# Fitting a minibinder to an N-acetyltransferase domain

How does a small helical protein hold a surface that mixes proline rings, aromatic side chains, exposed backbone and charges? Nonpolar patches need close contact, while polar groups that lose their water need new partners. This is the problem posed by a site on an N-acetyltransferase domain-containing protein from Alphaproteobacteria. All the structures and binding effects here are computed; none is measured.

The target sequence: MQVRTAETGDAEAMSRILKAITAATGRERPSDVAFVLSTYVRHPAGILCSVAVSELNEVVGFQSLIRAVPGNPYDVEAGGGIIGTHIDPLAHRAGIGKALFAISRAAAASAGFERIDAKIGRGNHAALRYYEALSFRTYREEADAIHKVFEVTTEAS

The starting 66-residue minibinder: MSEEKKERLLNILYRLAKKKGLSDEEAEEFVAYQFYMIDARGDFKDEDYSEEGVERYFKRYFAPYD

Each step makes one or more substitutions in the parent, the best design so far, and is judged against it.

## 1. Y36E

Binder Y36, in the second helix, lies against target P44 and hydrogen-bonds to the backbone of target R42. What happens if it becomes glutamate?

Computed binding holds steady, so the parent stays. E36 still touches P44 but loses the hydrogen bond, suggesting that neither that bond nor the ring is essential.

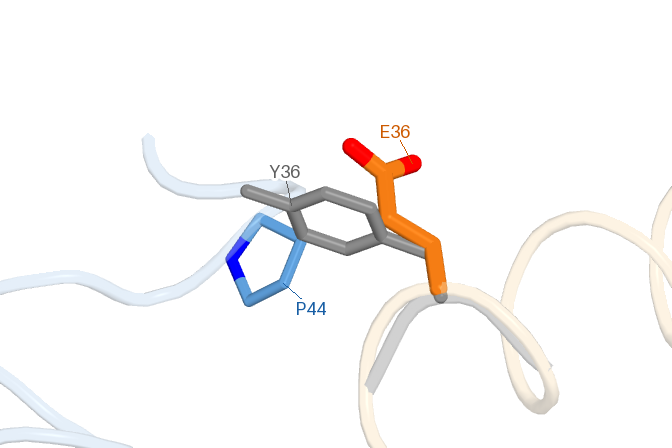
Y36E beside target P44, with the old binder laid onto the new pose, the old side chain gray, the new one orange and target residues blue. Each close-up shows one of several predicted models, with close polar atoms joined by dashes; the text follows the consensus of the predictions, so the two can differ.

## 2. Y33V

On the same helix, binder Y33 hydrogen-bonds to target H43 and touches H43, P44 and P73. How does the smaller valine compare?

It far outperforms the parent in silico and is carried forward. V33 meets target P44 and V69, while binder Q34 reaches target P73. A compact nonpolar group probably lets the helix settle better against these loops, outweighing the lost hydrogen bond.

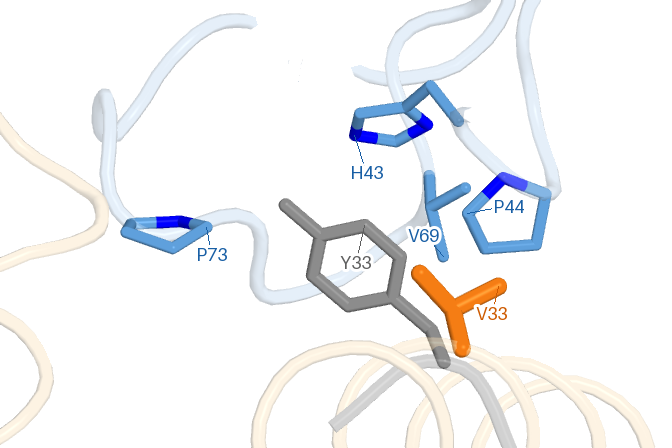
Y33V among target H43, P44, V69 and P73.

## 3. Y65D

In the binder's tail, Y65 hydrogen-bonds through its backbone to target R27. What does aspartate do here?

Computed binding is about the same, and the parent stands. D65 touches target G84 and pairs backbones with target K119. Binder D66 trades its hydrogen bonds to target T85 and Y131 for a salt bridge with target R29, so gains and losses may cancel.

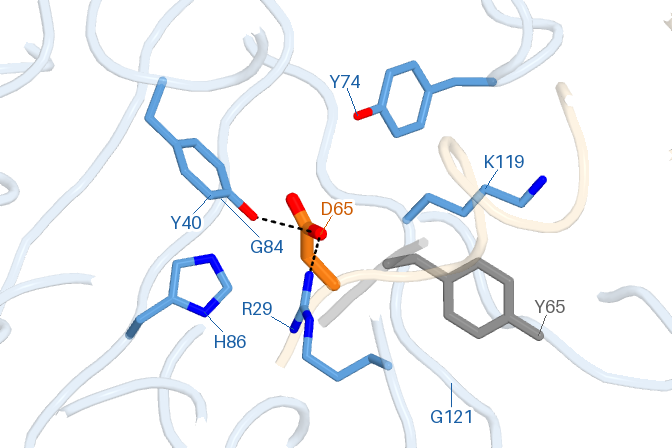
Y65D with target R29, G84 and K119.

## 4. E29W

Binder E29, in the second helix, forms a salt bridge with target R67 and touches target V69. What follows from a tryptophan here?

Computed binding goes down, and E29 stays. W29 covers target R67, V69 and P70, but the added surface apparently cannot repay the cost of a bulky, uncharged group replacing the arginine's partner.

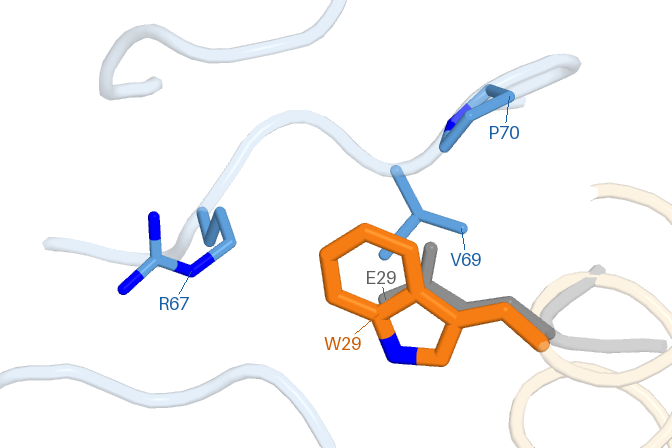
E29W beside target R67, V69 and P70.

## 5. E26R

Binder E26, earlier in that helix, rests against target P70. Does reversing its charge matter?

The variant underperforms in silico and is dropped. R26 still touches P70, while binder Q34 loses target P73. Repulsion from target R67 in this region is conceivable, but the contacts give no clear explanation.

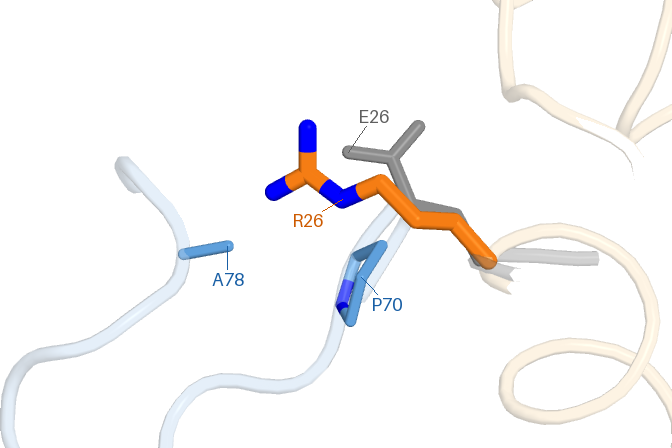
E26R with target P70 and A78.

## 6. F30N+Y65R

Binder F30, in the second helix, lies over target G71, and the backbone of binder Y65 bonds to target R27. How do asparagine and arginine fare in their places?

Computed binding goes up, making this the new parent. N30 hydrogen-bonds to the backbone of target P70 and G71, and binder K20 also bonds to G71. R65 makes hydrogen bonds with target residues including T39, S64, Y74 and K119. An amide plausibly suits exposed loop backbone better than a phenyl ring does, but neither substitution can be credited alone.

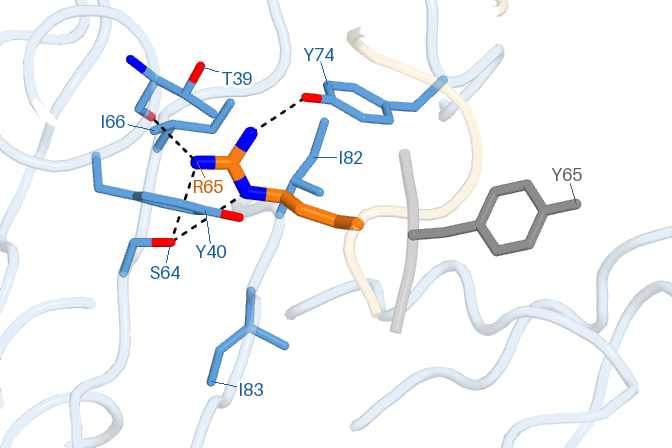
Y65R among target T39, Y40, S64, I66 and Y74.

## 7. E29N

Binder E29 still pairs with target R67 and touches target V69. What about asparagine, which is polar but neutral?

Computed binding falls sharply, so the parent is kept. N29 only grazes V69 and has no salt bridge. Losing charge pairing and surface contact together is the likely cost.

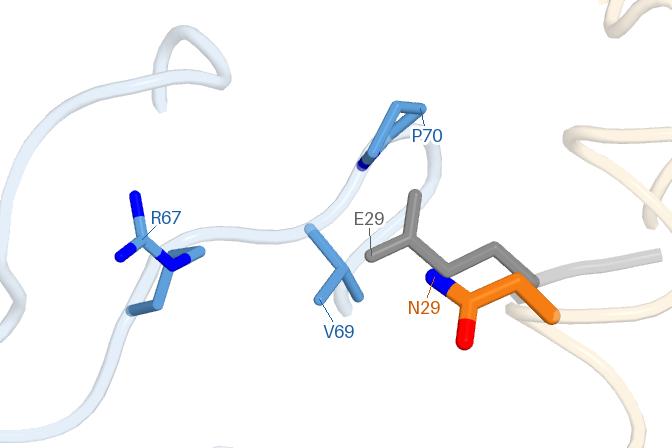
E29N near target R67, V69 and P70.

## 8. F58V+F62M

Binder F58 and F62, in the third helix, both contact target P73. What changes with valine and methionine?

The pair outperforms the parent in silico and is adopted. Both still touch P73, and binder A63 now reaches target P73 and Y74 and makes a backbone hydrogen bond to target K119. Less bulk may let the tail lie closer, though the two contributions cannot be separated.

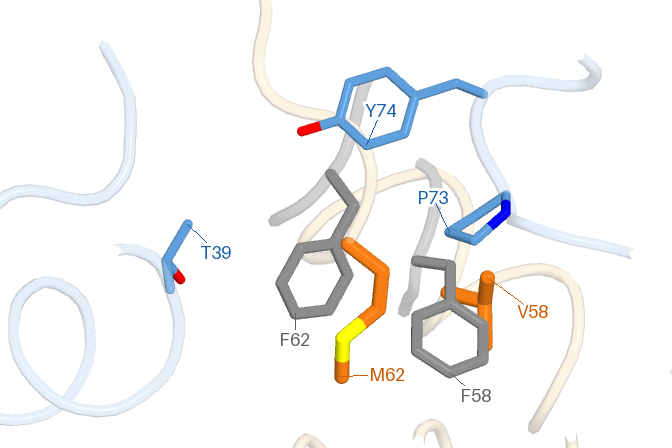
F58V and F62M with target T39, P73 and Y74.

## 9. N30Y+D66I

Binder N30 bonds to the backbone of target P70 and G71. The binder's terminal D66 hydrogen-bonds to target T85, K119, G121, N124 and Y131. How do tyrosine and isoleucine serve?

Down goes computed binding, and both are discarded. Y30 merely touches G71, while I66 keeps the backbone bonds to G121 and N124 but loses the others. Either loss of polar partners could be responsible.

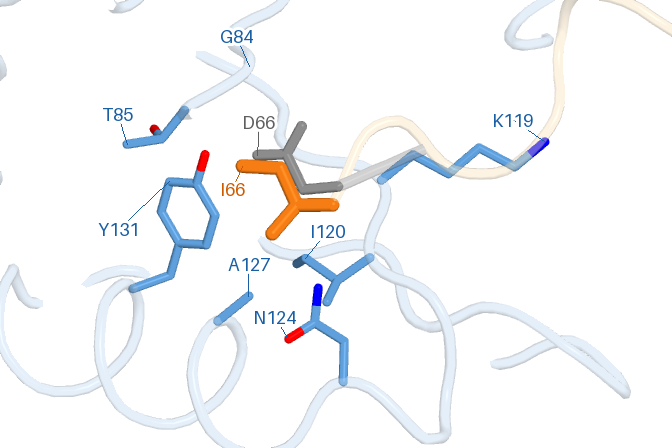
D66I among target G84, T85, K119, N124 and Y131.

## 10. L22F+P64R

Binder L22, in a loop, touches target P70 and G71, while P64 in the tail nestles against target F35, T39 and Y74. What do phenylalanine and arginine bring?

The design underperforms badly in silico and is set aside. F22 keeps the leucine's contacts, but R64 gives up the proline's and sits near the like charge of target R27. That makes P64R the likelier cause, although it is not tested alone.

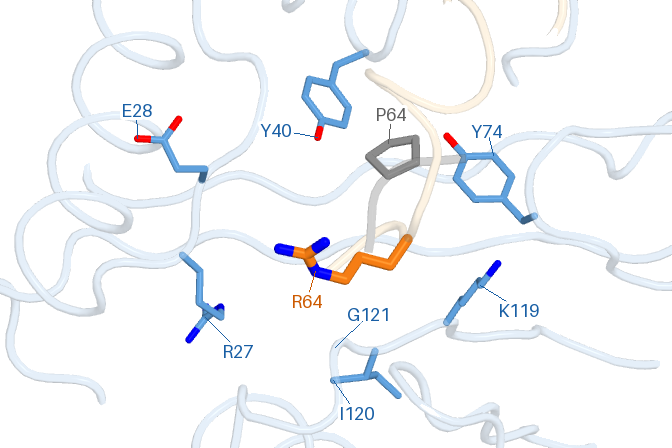
P64R near target R27, Y74 and K119.

## 11. E29R+Y36K

Binder E29 pairs with target R67 and touches target V69, and binder Y36 lies against target P44. What if both become positive?

Computed binding scarcely moves, and the parent remains. Binder R29 shifts to target P70, and K36 keeps P44. The salt bridge is therefore dispensable in this combination. The new contact or the lysine may compensate, but the contacts do not settle it.

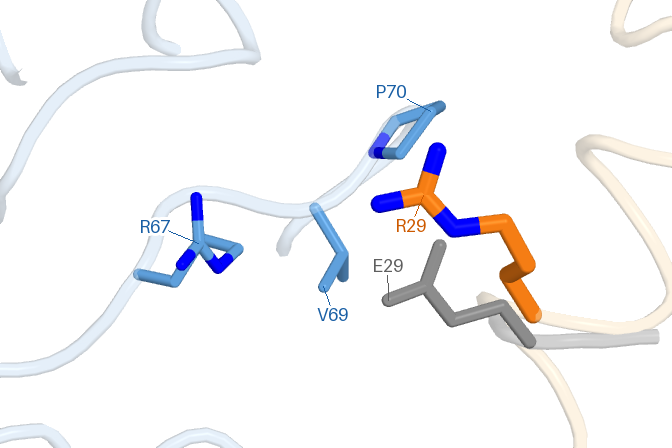
E29R beside target R67, V69 and P70.

## 12. R65E

In the current parent's model, binder R65 lies along target K119 and G121, salt-bridges to target D144 and sits near target R27. What does the opposite charge do?

The two designs are level in silico, so R65 stays. E65 exchanges the D144 bridge for one with R27. With both charges nearby, the target seems able to partner either sign.

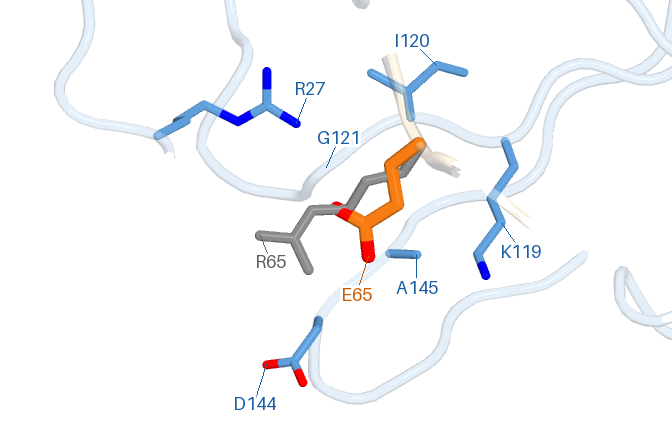
R65E with target R27, K119, G121 and D144.

## 13. D66M

Binder D66 touches target G84 and hydrogen-bonds to target T85, K119, G121, N124 and Y131. How does methionine behave there?

Computed binding drops, and the aspartate is retained. M66 only brushes target K119, I120, N124 and A127, and the hydrogen bonds disappear. This single substitution suggests that a short polar side chain helps seat the chain's end, backbone included.

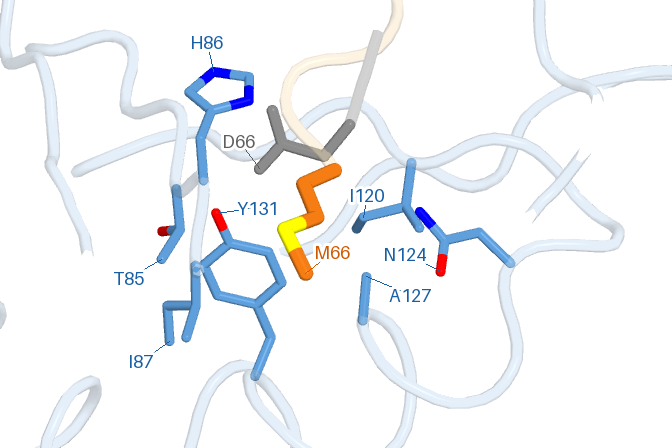
D66M near target T85, I120, N124, A127 and Y131.

## 14. F44Y+R65F

Binder F44, in a loop, has no lasting target contact, while binder R65 bridges to target D144. What comes of tyrosine and phenylalanine at these positions?

This variant underperforms in silico and goes no further. Y44 likewise makes no lasting contact. F65 lies along target K119, I120, G121 and A145 without a salt bridge. The lost bridge may matter, but so could an effect of Y44 on the binder's fold.

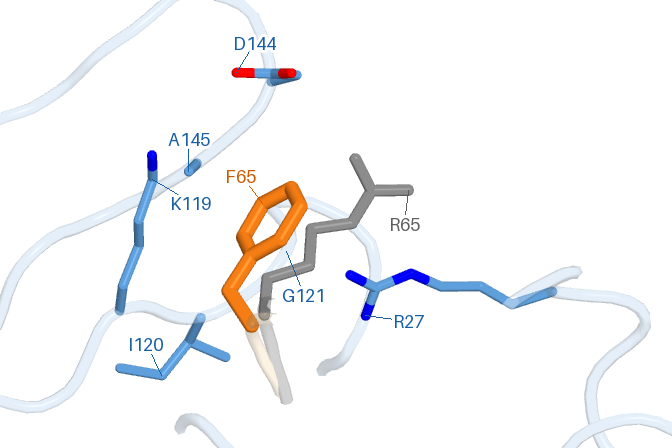
R65F with target K119, I120, G121, D144 and A145.

## 15. E26D+A63Y

Binder E26 touches target P70. Binder A63 fits against target P73 and Y74, its backbone bonded to target K119. What is the effect of aspartate and tyrosine, respectively?

Computed binding goes down, leaving the parent in place. D26 keeps P70, but Y63 only skims Y74, and binder P64 loses target T39 and Y74. The ring probably displaces the tail, though E26D may contribute.

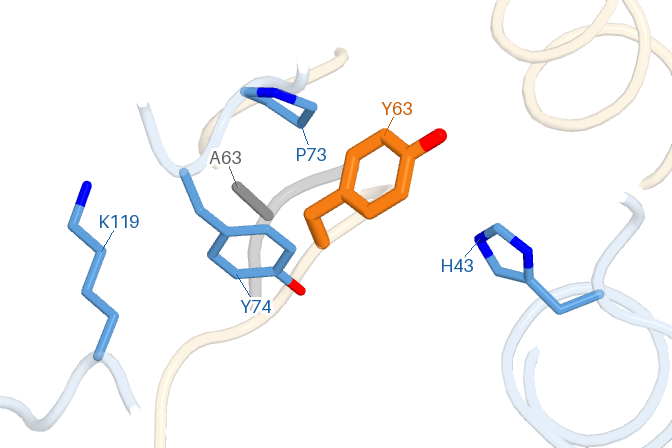
A63Y among target H43, P73, Y74 and K119.

## 16. E29D

Binder E29 reaches target R67 and V69. Does shortening it to aspartate make a difference?

Hardly any appears in silico, and E29 is kept. D29 preserves the salt bridge and V69 contact and adds target P70. Since the similarly sized asparagine does far worse, charge probably matters more than length here.

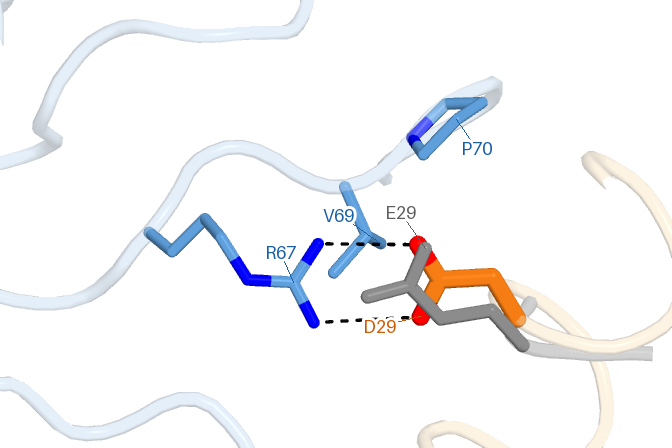
E29D beside target R67, V69 and P70.

## 17. M37F

Binder M37, in the second helix, touches target S38, H43 and P44. How does phenylalanine compare?

Computed binding goes up, and F37 joins the parent. The ring meets S38 and P44. Binder R41 leaves target D32 to hydrogen-bond with S38, and binder R60 reaches target P30. A rigid, flat side chain may fit this patch better than a flexible one.

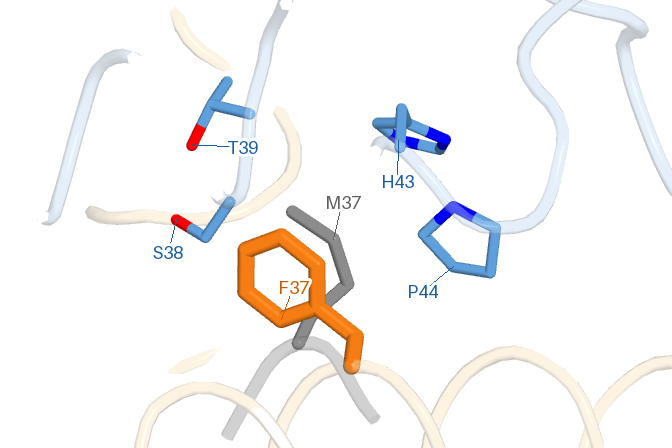
M37F with target S38, T39, H43 and P44.

## 18. M62F+D66E

Binder M62 touches target P73, and binder D66 holds its hydrogen bonds around target T85, G121 and Y131. What happens when both grow, to phenylalanine and glutamate?

The result far underperforms the parent in silico and is rejected. F62 adds target Y74, and E66 gains salt bridges to target R27 and R29. However, binder F37 loses target P44 and binder R41 loses its bond to target S38. Extra bulk may shift the whole binder, though neither substitution is isolated.

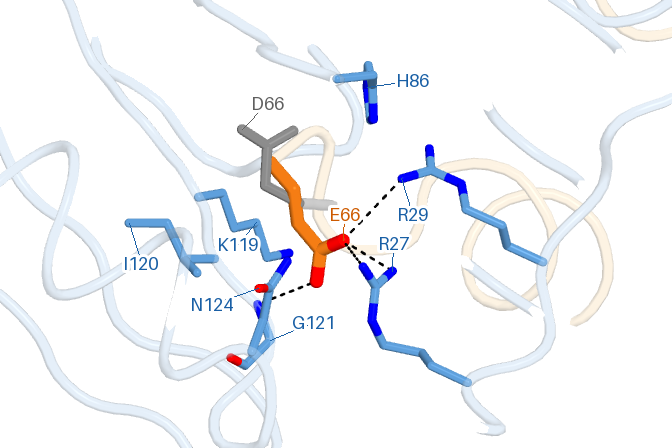
D66E among target R27, R29, K119, G121 and N124.

## 19. M62F+R65F

Binder M62 rests on target P73, and binder R65 pairs with target D144. How do phenylalanines at both positions fare?

Computed binding declines, so the parent is unchanged. F62 contacts target H43 and P73, F65 lies along target K119 to G121 without the salt bridge, and binder D66 loses its bond to target N124. Each substitution also appears in another losing pair, which casts suspicion on both without separating them.

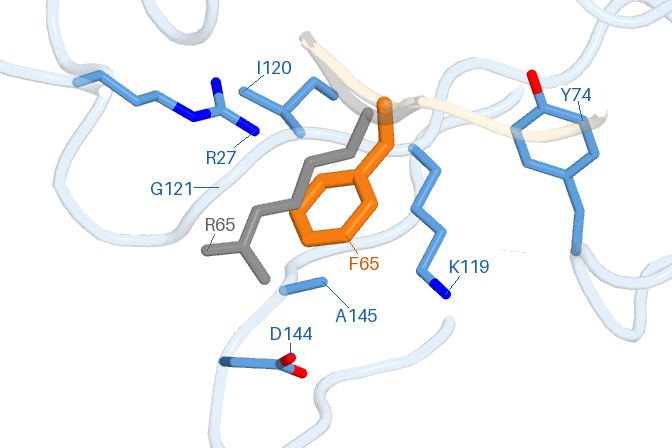
R65F with target K119, I120, G121, D144 and A145.

## What the target wants

The best design comes from step 17 and carries F30N+Y33V+M37F+F58V+F62M+Y65R. It far outperforms the starting binder in silico, with a confidently predicted interface.

Its sequence: MSEEKKERLLNILYRLAKKKGLSDEEAEENVAVQFYFIDARGDFKDEDYSEEGVERYVKRYMAPRD

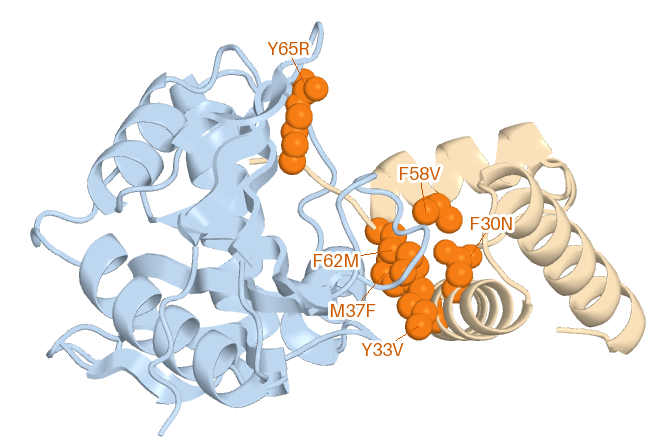
The final complex, with the target pale blue, the binder pale orange and side chains that differ from the start as orange spheres.

Along the binder's second helix, the predictions favor a compact nonpolar residue at 33 and an aromatic ring at 37, both against target P44. Binder position 36 is tolerant. Facing the target's loop around P70 and G71, they favor glutamate over arginine at 26 and, with support only from paired substitutions, a hydrogen-bonding amide at 30. Binder position 29 accepts either acid, and arginine alongside Y36K, but fares poorly with neutral asparagine or tryptophan.

Around target P73 and Y74, the predictions favor modest bulk: binder V58, M62, A63 and P64, each judged only in combination. Binder position 65 accepts either charge between target R27 and D144. At 66 they favor aspartate, which seats the terminus among target T85, K119, G121, N124 and Y131.

The predictions argue against large rings at binder 33, 62 and 63, phenylalanine replacing arginine at 65, a positive charge at 64, and a nonpolar or longer residue at 66. Across this site, side chains that fit and leave their neighbors in place appear to do better than those that simply add contacts.